Mutating an antibody Fv against an AsnC/Lrp family protein

The target was the transcription regulator AsnC/Lrp ligand binding domain-containing protein.

Target sequence: MATRAFILIETQVGRVRDVITELRTYDDVKTADAITGPYDVIALIESEDMGAVADLVTGKVQGIRGVMRTITCVTAG

Starting heavy and light chains, each numbered sequentially: VH: EVQLVQSGAEVKKPGSSVKVSCKASGYTFTNDIIHWVRQAPGQGLEWIGEINANTDFIKYNQKFKDRATLTVDKSTSTAYMELSSLRSEDTAVYYCAREFFYSDINALDVWGQGTLVTVSS VL: DIQMTQSPSSVSASVGDRVTITCKASQSVEDFLAWYQQKPGKSPKLLIYKANNLQSGVPSRFSDSGSGTDFTLTISSLQPEDFATYFCQQNVSSPATFGGGTKVEIK

Predicted starting complex, target first:
Amino acid sequence: MATRAFILIETQVGRVRDVITELRTYDDVKTADAITGPYDVIALIESEDMGAVADLVTGKVQGIRGVMRTITCVTAG
Amino acid sequence: EVQLVQSGAEVKKPGSSVKVSCKASGYTFTNDIIHWVRQAPGQGLEWIGEINANTDFIKYNQKFKDRATLTVDKSTSTAYMELSSLRSEDTAVYYCAREFFYSDINALDVWGQGTLVTVSS
Amino acid sequence: DIQMTQSPSSVSASVGDRVTITCKASQSVEDFLAWYQQKPGKSPKLLIYKANNLQSGVPSRFSDSGSGTDFTLTISSLQPEDFATYFCQQNVSSPATFGGGTKVEIK
């Protein structure tokens, strides 16, 4: 069973589409969408385990140009 | 001292390729976007593309998409720009430049010294 | 693509003059505009970033005003070392684009 997590992403002004475009190039990122509210992008990640989710977030997602802050929301059921 | 040091000048024939290197000196690539910009003699600045040194994600100016290739070698903190199918109008000084995106500068704060590429038949 | 239109293309001025260069973007870049100075045979040097922020080591005679689409670089009292070409740039939207440049030369 894959581990599912939603990542809420705050971006720099004007970078939402760029961030989404890069997110969609990563195999474990299943969806990436612009959203309304306090965050600018939500991504669905499916990885083999929680360690792989953390590695993707810290090793790739947080290094994307225009990403300011991220919150990882692991599914509770 | 933070520097970008580029490879030396090159003379090329039409139809060939050139690969320019851009090595970080005094630091290692971390959270850097490396831009490539060229300037033909007496002309303005033309953006070729950029590569995220962390993620390897690349954006190209559409004009160069089919001929330019940007890469990064993290182990040597070196970025590369290869331009193929060279023509005389590709004669220019080619610059690499750094954008450090965490500082919210959104500008090119360190520039390489430039590499003159001359394409002559 | 965001077009950057810079004017004038050249300025003839004397030491001590006030020099003003304008840059217009085809779409809003908010305050994310940069200015560069380039001397002959040298690479560009960052002067101002994110409109109104002087890069470290840049003299206070350089300033910028504007936001959105219309920006102005001002050199309040031109010095001999300021004779150069100046470029504006946006890097908010891909492709990053530069103004056509303004050459400031000795009158």
């Amino acid at each position: 069973m894959a581990t599912r997590a939603f990542i809420l992403i705050e971006t720099q002004v004007g970078r939402v589409r760029d961030v989404i475009t890069e997110l969609r190039t990563y195999d474990d990122v299943k969806t990436a969408d612009a959203i309304t509210g306090p965050y600018d992008v939500i991504a669905l990640i499916e990885s083999e385990d929680m360690g792989a989710v953390a590695d993707l977030v810290t090793g790739k997602v947080q290094g994307i140009r225009g990403v300011m802050r991220t919150i990882t929301c692991v599914t509770a059921g | 001292e933070v520097q970008l040091v580029q490879s030396g000048a090159e003379v090329k024939k039409p139809g060939s390729s050139v690969k320019v290197s851009c090595k970080a000196s005094g630091y290692t690539f971390t959270n850097d976007i490396i831009h490539w910009v060229r300037q033909a003699p007496g002309q303005g600045l033309e953006w070729i593309g950029e590569i995220n040194a962390n993620t390897d994600f690349i954006k190209y100016n559409q004009k160069f998409k089919d001929r330019a290739t940007l890469t990064v070698d993290k182990s040597t903190s070196t970025a590369y720009m290869e331009l193929s199918s060279l023509r005389s109008e590709d004669t220019a000084v080619y610059y690499c430049a750094r954008e450090f995106f965490y500082s919210d500068i959104n500008a090119l704060d360190v520039w390489g010294q430039g590499t003159l590429v001359t394409v002559s038949s | 693509d965001i077009q950057m239109t810079q004017s004038p293309s050249s300025v003839s001025a004397s030491v001590g003059d006030r020099v003003t260069i304008t840059c217009k973007a085809s779409q809003s870049v908010e305050d994310f505009l940069a200015w560069y100075q380039q001397k002959p045979g040298k690479s560009p040097k960052l002067l101002i970033y994110k409109a109104n922020n002087l890069q470290s080591g840049v003299p206070s005679r350089f300033s910028d005003s504007g936001s959105g689409t219309d920006f102005t670089l001002t050199i309040s009292s031109l010095q001999p070392e300021d004779f150069a070409t100046y470029f504006c740039q946006q890097n908010v939207s891909s492709p990053a684009t530069f103004g056509g440049g303004t050459k400031v030369e000795i009158k």

The structures and binding effects described here, however plausible, were predicted and not measured.

The first variant changed N to F at heavy position 54 and Y to R at heavy position 102. N54 had grazed target K60 and G63, and Y102 had grazed target Q62. The pair was a predicted gain for binding, and this variant became the parent sequence. F54 lay against target G59 and G63, while R102 hydrogen-bonded to the backbone of target Q62. Glycines leave a helix surface open, which may suit a flat ring, but either mutation could have contributed.

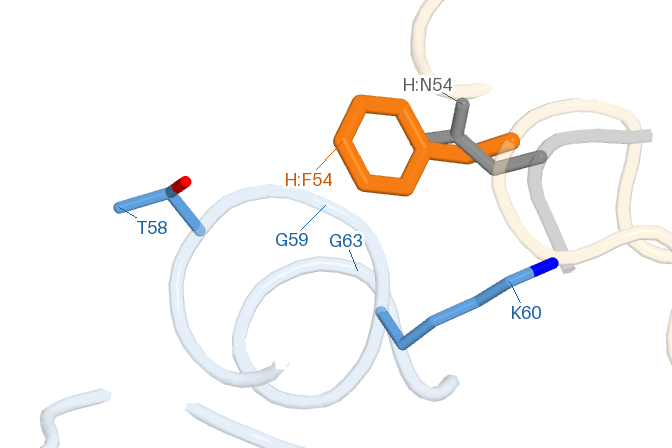
Heavy N to F at position 54 beside target G59 and G63, with the old side chain gray, the new one orange and target residues blue. Throughout, dashed lines are the polar contacts of just the one model drawn; the description keeps to bonds found in a majority of the models.

Next came A to T at heavy position 53 and F to L at heavy position 57. A53 had no stable target contact, whereas F57 rested on target E22 and T25. Modeling suggested that the binder lost affinity, so the parent sequence stayed. T53 made no stable contact, and L57 kept only E22. Light F32 gained contact with target G14, but heavy T55 lost its hydrogen bond to E22 and heavy K59 its salt bridge to target D18. The ring may have supported these neighbors.

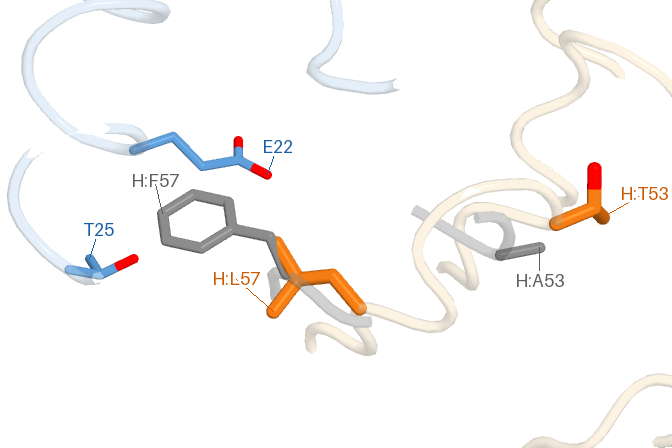
Heavy F to L at position 57 and A to T at position 53, with target E22 and T25.

D to T at heavy position 104 replaced an aspartate that brushed target Q12. As far as predicted binding went, this was highly detrimental and was dropped. The variant could not be placed reliably on the target, and so faint an original contact did not explain the loss.

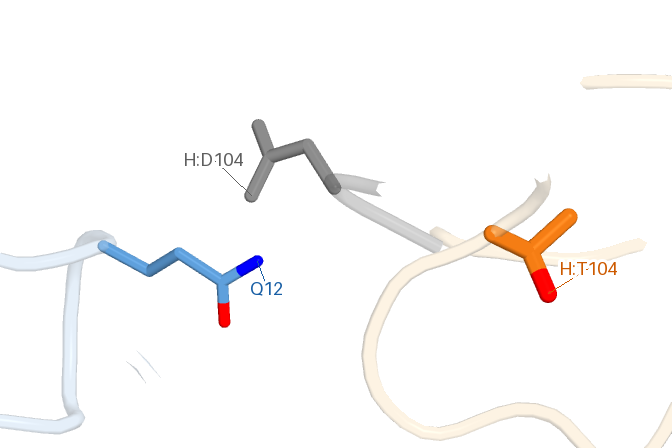
Heavy D to T at position 104, overlaid on the parent pose near target Q12.

Another variant combined F to N at heavy position 54 with I to T at heavy position 58. F54 had covered target G59 and G63, while I58 had no lasting contact. The pair was likely a major setback and was not kept. No dependable binding geometry emerged. Losing the ring was a plausible cause, though this variant did not isolate it.

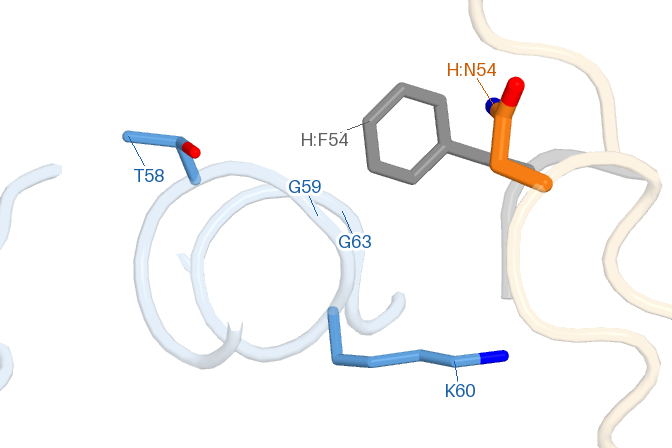
Heavy F to N at position 54, overlaid on the parent pose near target G59 and G63.

V to N at light position 92 altered a residue that sat against target G14. Our model suggested that this hindered recognition of the target, and valine stayed. The binder adopted a different pose, with N92 only skimming target R15 and R65. A small polar side chain may have fitted this spot poorly.

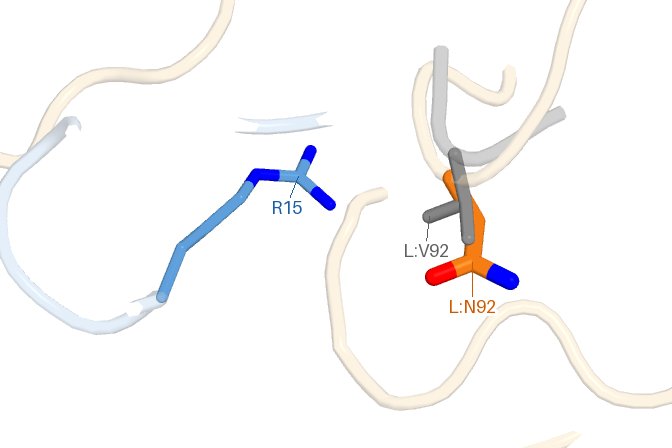
Light V to N at position 92 near target R15, with the parent overlaid on the variant's pose.

T to I at heavy position 55 replaced a residue that hydrogen-bonded to target E22 and, through its own backbone, to target K60, while nestling against K60, G63 and I64. The mutation was a large predicted loss for binding and was discarded. The modeled complex was too uncertain to read. Isoleucine is branched like threonine but is larger and lacks the hydroxyl, so it probably gave up the E22 bond and crowded the site.

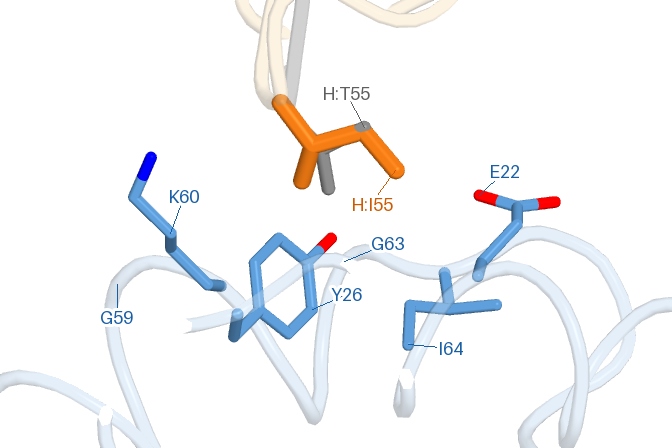
Heavy T to I at position 55 among target E22, K60, G63 and I64.

S to T at heavy position 103 was paired with N to D at heavy position 106. The S103 backbone had hydrogen-bonded to target Q12, and N106 to target R15. Modeling suggested that the binder lost a great deal of affinity, and neither mutation advanced. No trustworthy pose was found. An aspartate near an arginine looks attractive, but it may have disturbed the existing polar network, or the threonine may have strained the loop.

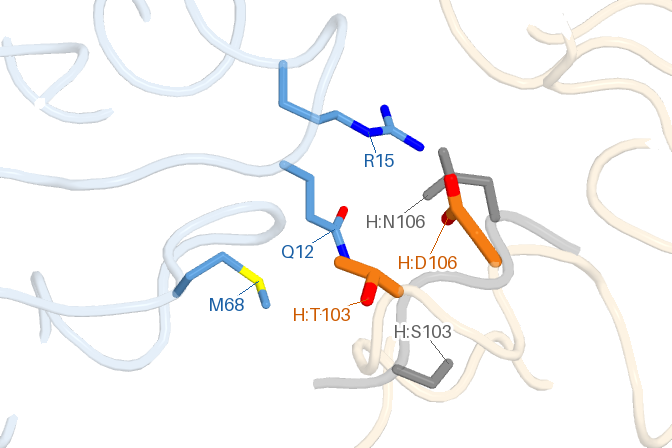
Heavy N to D at position 106 and S to T at position 103, overlaid on the parent pose near target Q12, R15 and M68.

S to D at light position 93 changed a residue with no persistent target contact. For predicted binding, the mutation was beneficial, and it joined the parent sequence. D93 made no persistent contact either, so the contacts left the gain unexplained.

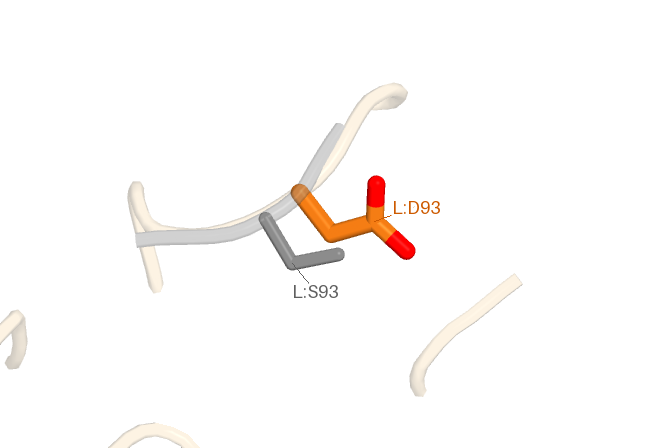
Light S to D at position 93, with no target residue close enough to be drawn.

F to I at heavy position 54 exchanged the ring over target G59 and G63 for a branched side chain. This was likely a setback, and phenylalanine remained. I54 only grazed target G59, K60 and G63, suggesting that reach and shape mattered beyond hydrophobicity alone.

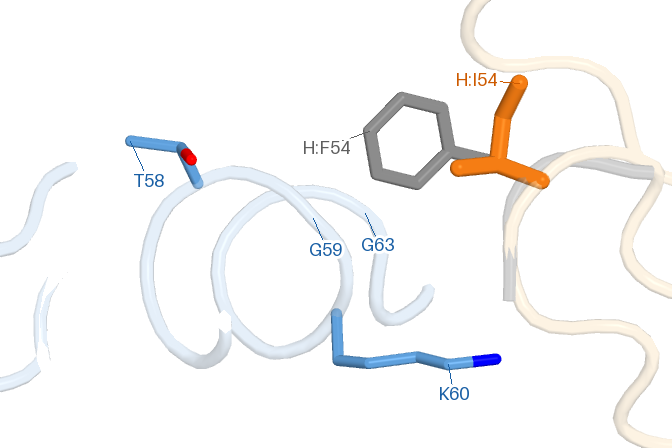
Heavy F to I at position 54 beside target G59, K60 and G63.

N to G at heavy position 52 replaced a residue hydrogen-bonded to the backbone of target G63. Our model suggested that this severely hindered recognition, so it was set aside. The binder's placement became uncertain. Glycine probably both removed that anchor and loosened the loop.

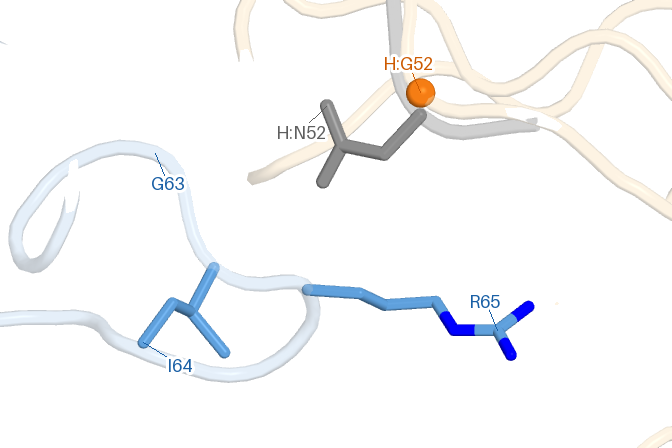
Heavy N to G at position 52, overlaid on the parent pose near target G63, I64 and R65.

The next variant carried F to Y at heavy position 57 and F to M at heavy position 101. In the parent sequence, F57 touched target E22, and F101 touched target G63 and R65. The pair was a computed gain for binding, and both were carried forward. Y57 still rested on E22, while M101 kept only R65. These contacts did not account for the gain, and neither mutation could be credited alone.

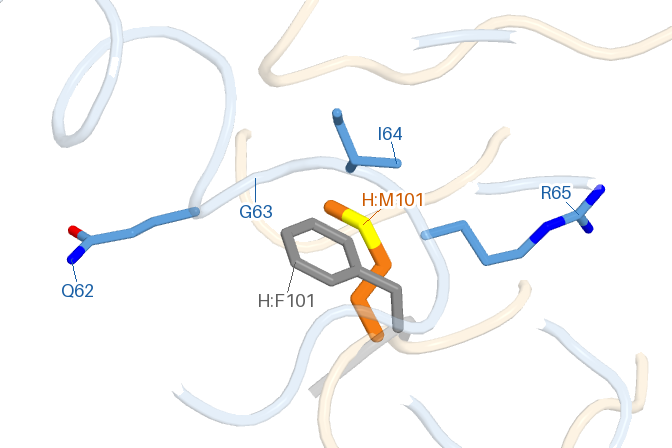
Heavy F to M at position 101 beside target G63 and R65.

F to R at heavy position 54 came with F to I at light position 32. The former ring had covered target G59 and G63, and the latter had leaned on target V13. Modeling suggested that the binder roughly retained its affinity, and the parent sequence stood. R54 contacted G63 and hydrogen-bonded to the backbone of target T58. I32 only brushed target V13 and R15, and heavy E99 lost its packing against target R65. The long, flat-tipped arginine may have stood in for the ring.

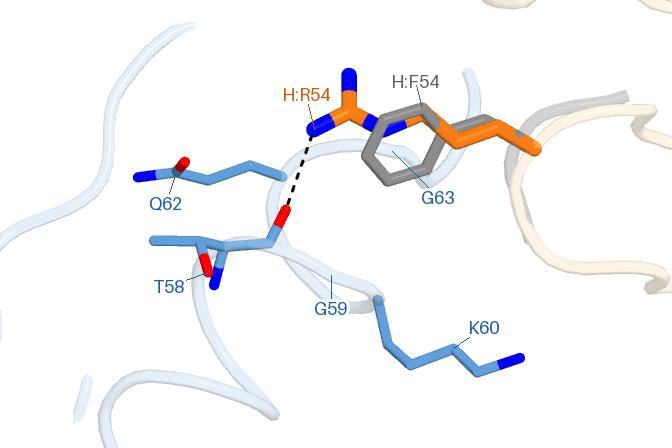
Heavy F to R at position 54 beside target T58 and G63.

F to N at heavy position 54 was then tried alone, again replacing the ring on target G59 and G63. As far as modeled binding went, it was strongly detrimental and was rejected. N54 kept only G63. Heavy E99 lost its salt bridge to target R15 and its packing against target R65, and heavy K59 came near the like-charged R15. This isolated the value of F54, which apparently helped seat the wider interface.

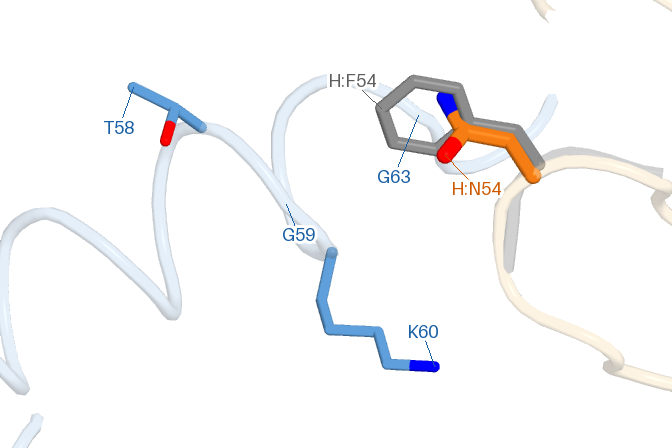
Heavy F to N at position 54 beside target G59 and G63.

R to K at heavy position 102 was combined with F to V at light position 32. R102 by now had no stable target contact, and F32 lay against target V13. The pair was likely a serious setback and was not adopted. The pose changed: K102 formed a salt bridge with target E10 and touched target M68, while V32 skimmed target R15. The new salt bridge presumably could not make up for the altered fit.

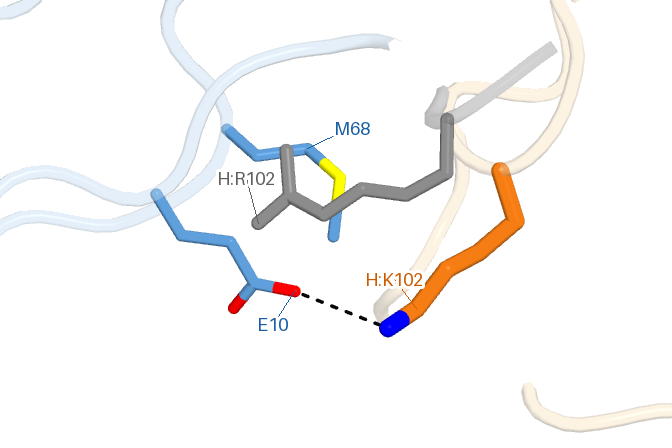
Heavy R to K at position 102 near target E10 and M68, with the parent overlaid on the variant's pose.

V to Y at light position 92 replaced a valine that now made only glancing contact with target G14, R15 and D18. Our model suggested that this enhanced recognition, and it entered the parent sequence. The Y92 backbone hydrogen-bonded to R15, although packing was lost between heavy E99 and target R65 and between light F32 and target V13. Since the bond used the backbone, the bulky ring may have positioned the loop in a way that valine and asparagine did not.

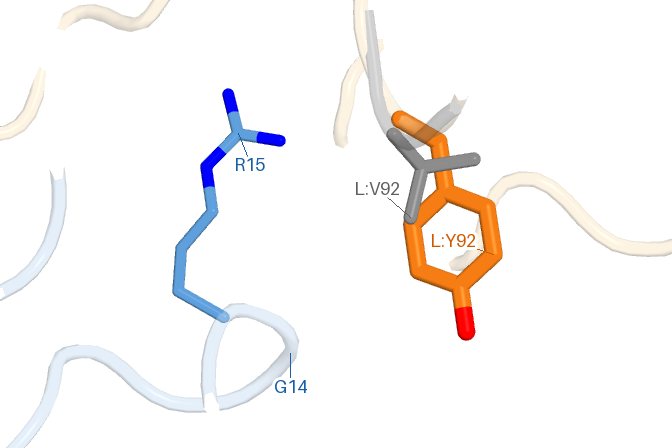
Light V to Y at position 92 beside target G14 and R15.

E to Q at heavy position 99 changed a residue that formed salt bridges with target R15 and R65. It was a large predicted loss for binding, and glutamate stayed. Q99 made only a hydrogen bond to R65, and heavy M101 lost its contact with that arginine. Glutamine has nearly the same shape, so the missing charge was the probable cause.

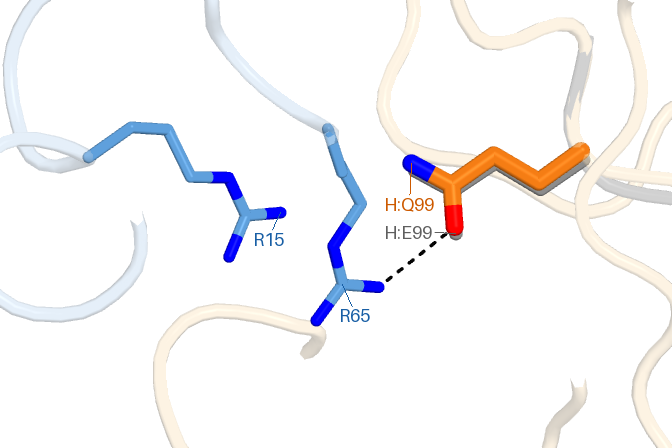
Heavy E to Q at position 99 with target R15 and R65.

The best design carried heavy F54, Y57, M101 and R102 with light Y92 and D93. Its interface was confidently modeled, and it was predicted to bind far better than the start.

Final sequence: VH: EVQLVQSGAEVKKPGSSVKVSCKASGYTFTNDIIHWVRQAPGQGLEWIGEINAFTDYIKYNQKFKDRATLTVDKSTSTAYMELSSLRSEDTAVYYCAREFMRSDINALDVWGQGTLVTVSS VL: DIQMTQSPSSVSASVGDRVTITCKASQSVEDFLAWYQQKPGKSPKLLIYKANNLQSGVPSRFSDSGSGTDFTLTISSLQPEDFATYFCQQNYDSPATFGGGTKVEIK

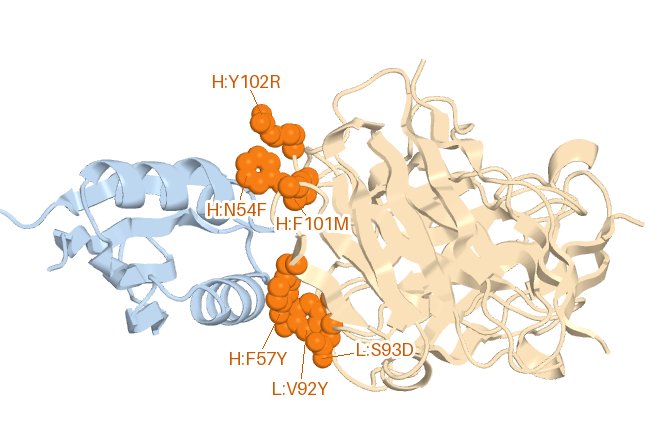
The whole final complex, with the target pale blue, the binder pale orange and side chains that differ from the start as orange spheres.

Overall, the predictions favored a binder that engaged target R15 and R65 while covering the helix surface at target G59 and G63. Heavy position 99 needed its negative charge, with heavy E50 also pairing with R65, and heavy N106 and the backbones of light N91 and Y92 hydrogen-bonding to R15. Along the helix, the predictions favored a large side chain with a flat group at heavy 54, flanked by the compact hydrogen-bonding residues heavy N52 and T55. They also favored tyrosine at light 92, aspartate at heavy 104 and light 93 and, less certainly, a ring at heavy 57.

The changes to avoid, by these predictions, were neutralizing heavy E99, shrinking heavy F54, removing the polar groups of heavy N52 or T55, and placing asparagine at light 92. Extra charge pairing was no guarantee, since the variants that added an acid near target R15 or a salt bridge to target E10, each alongside another mutation, were predicted to bind far worse.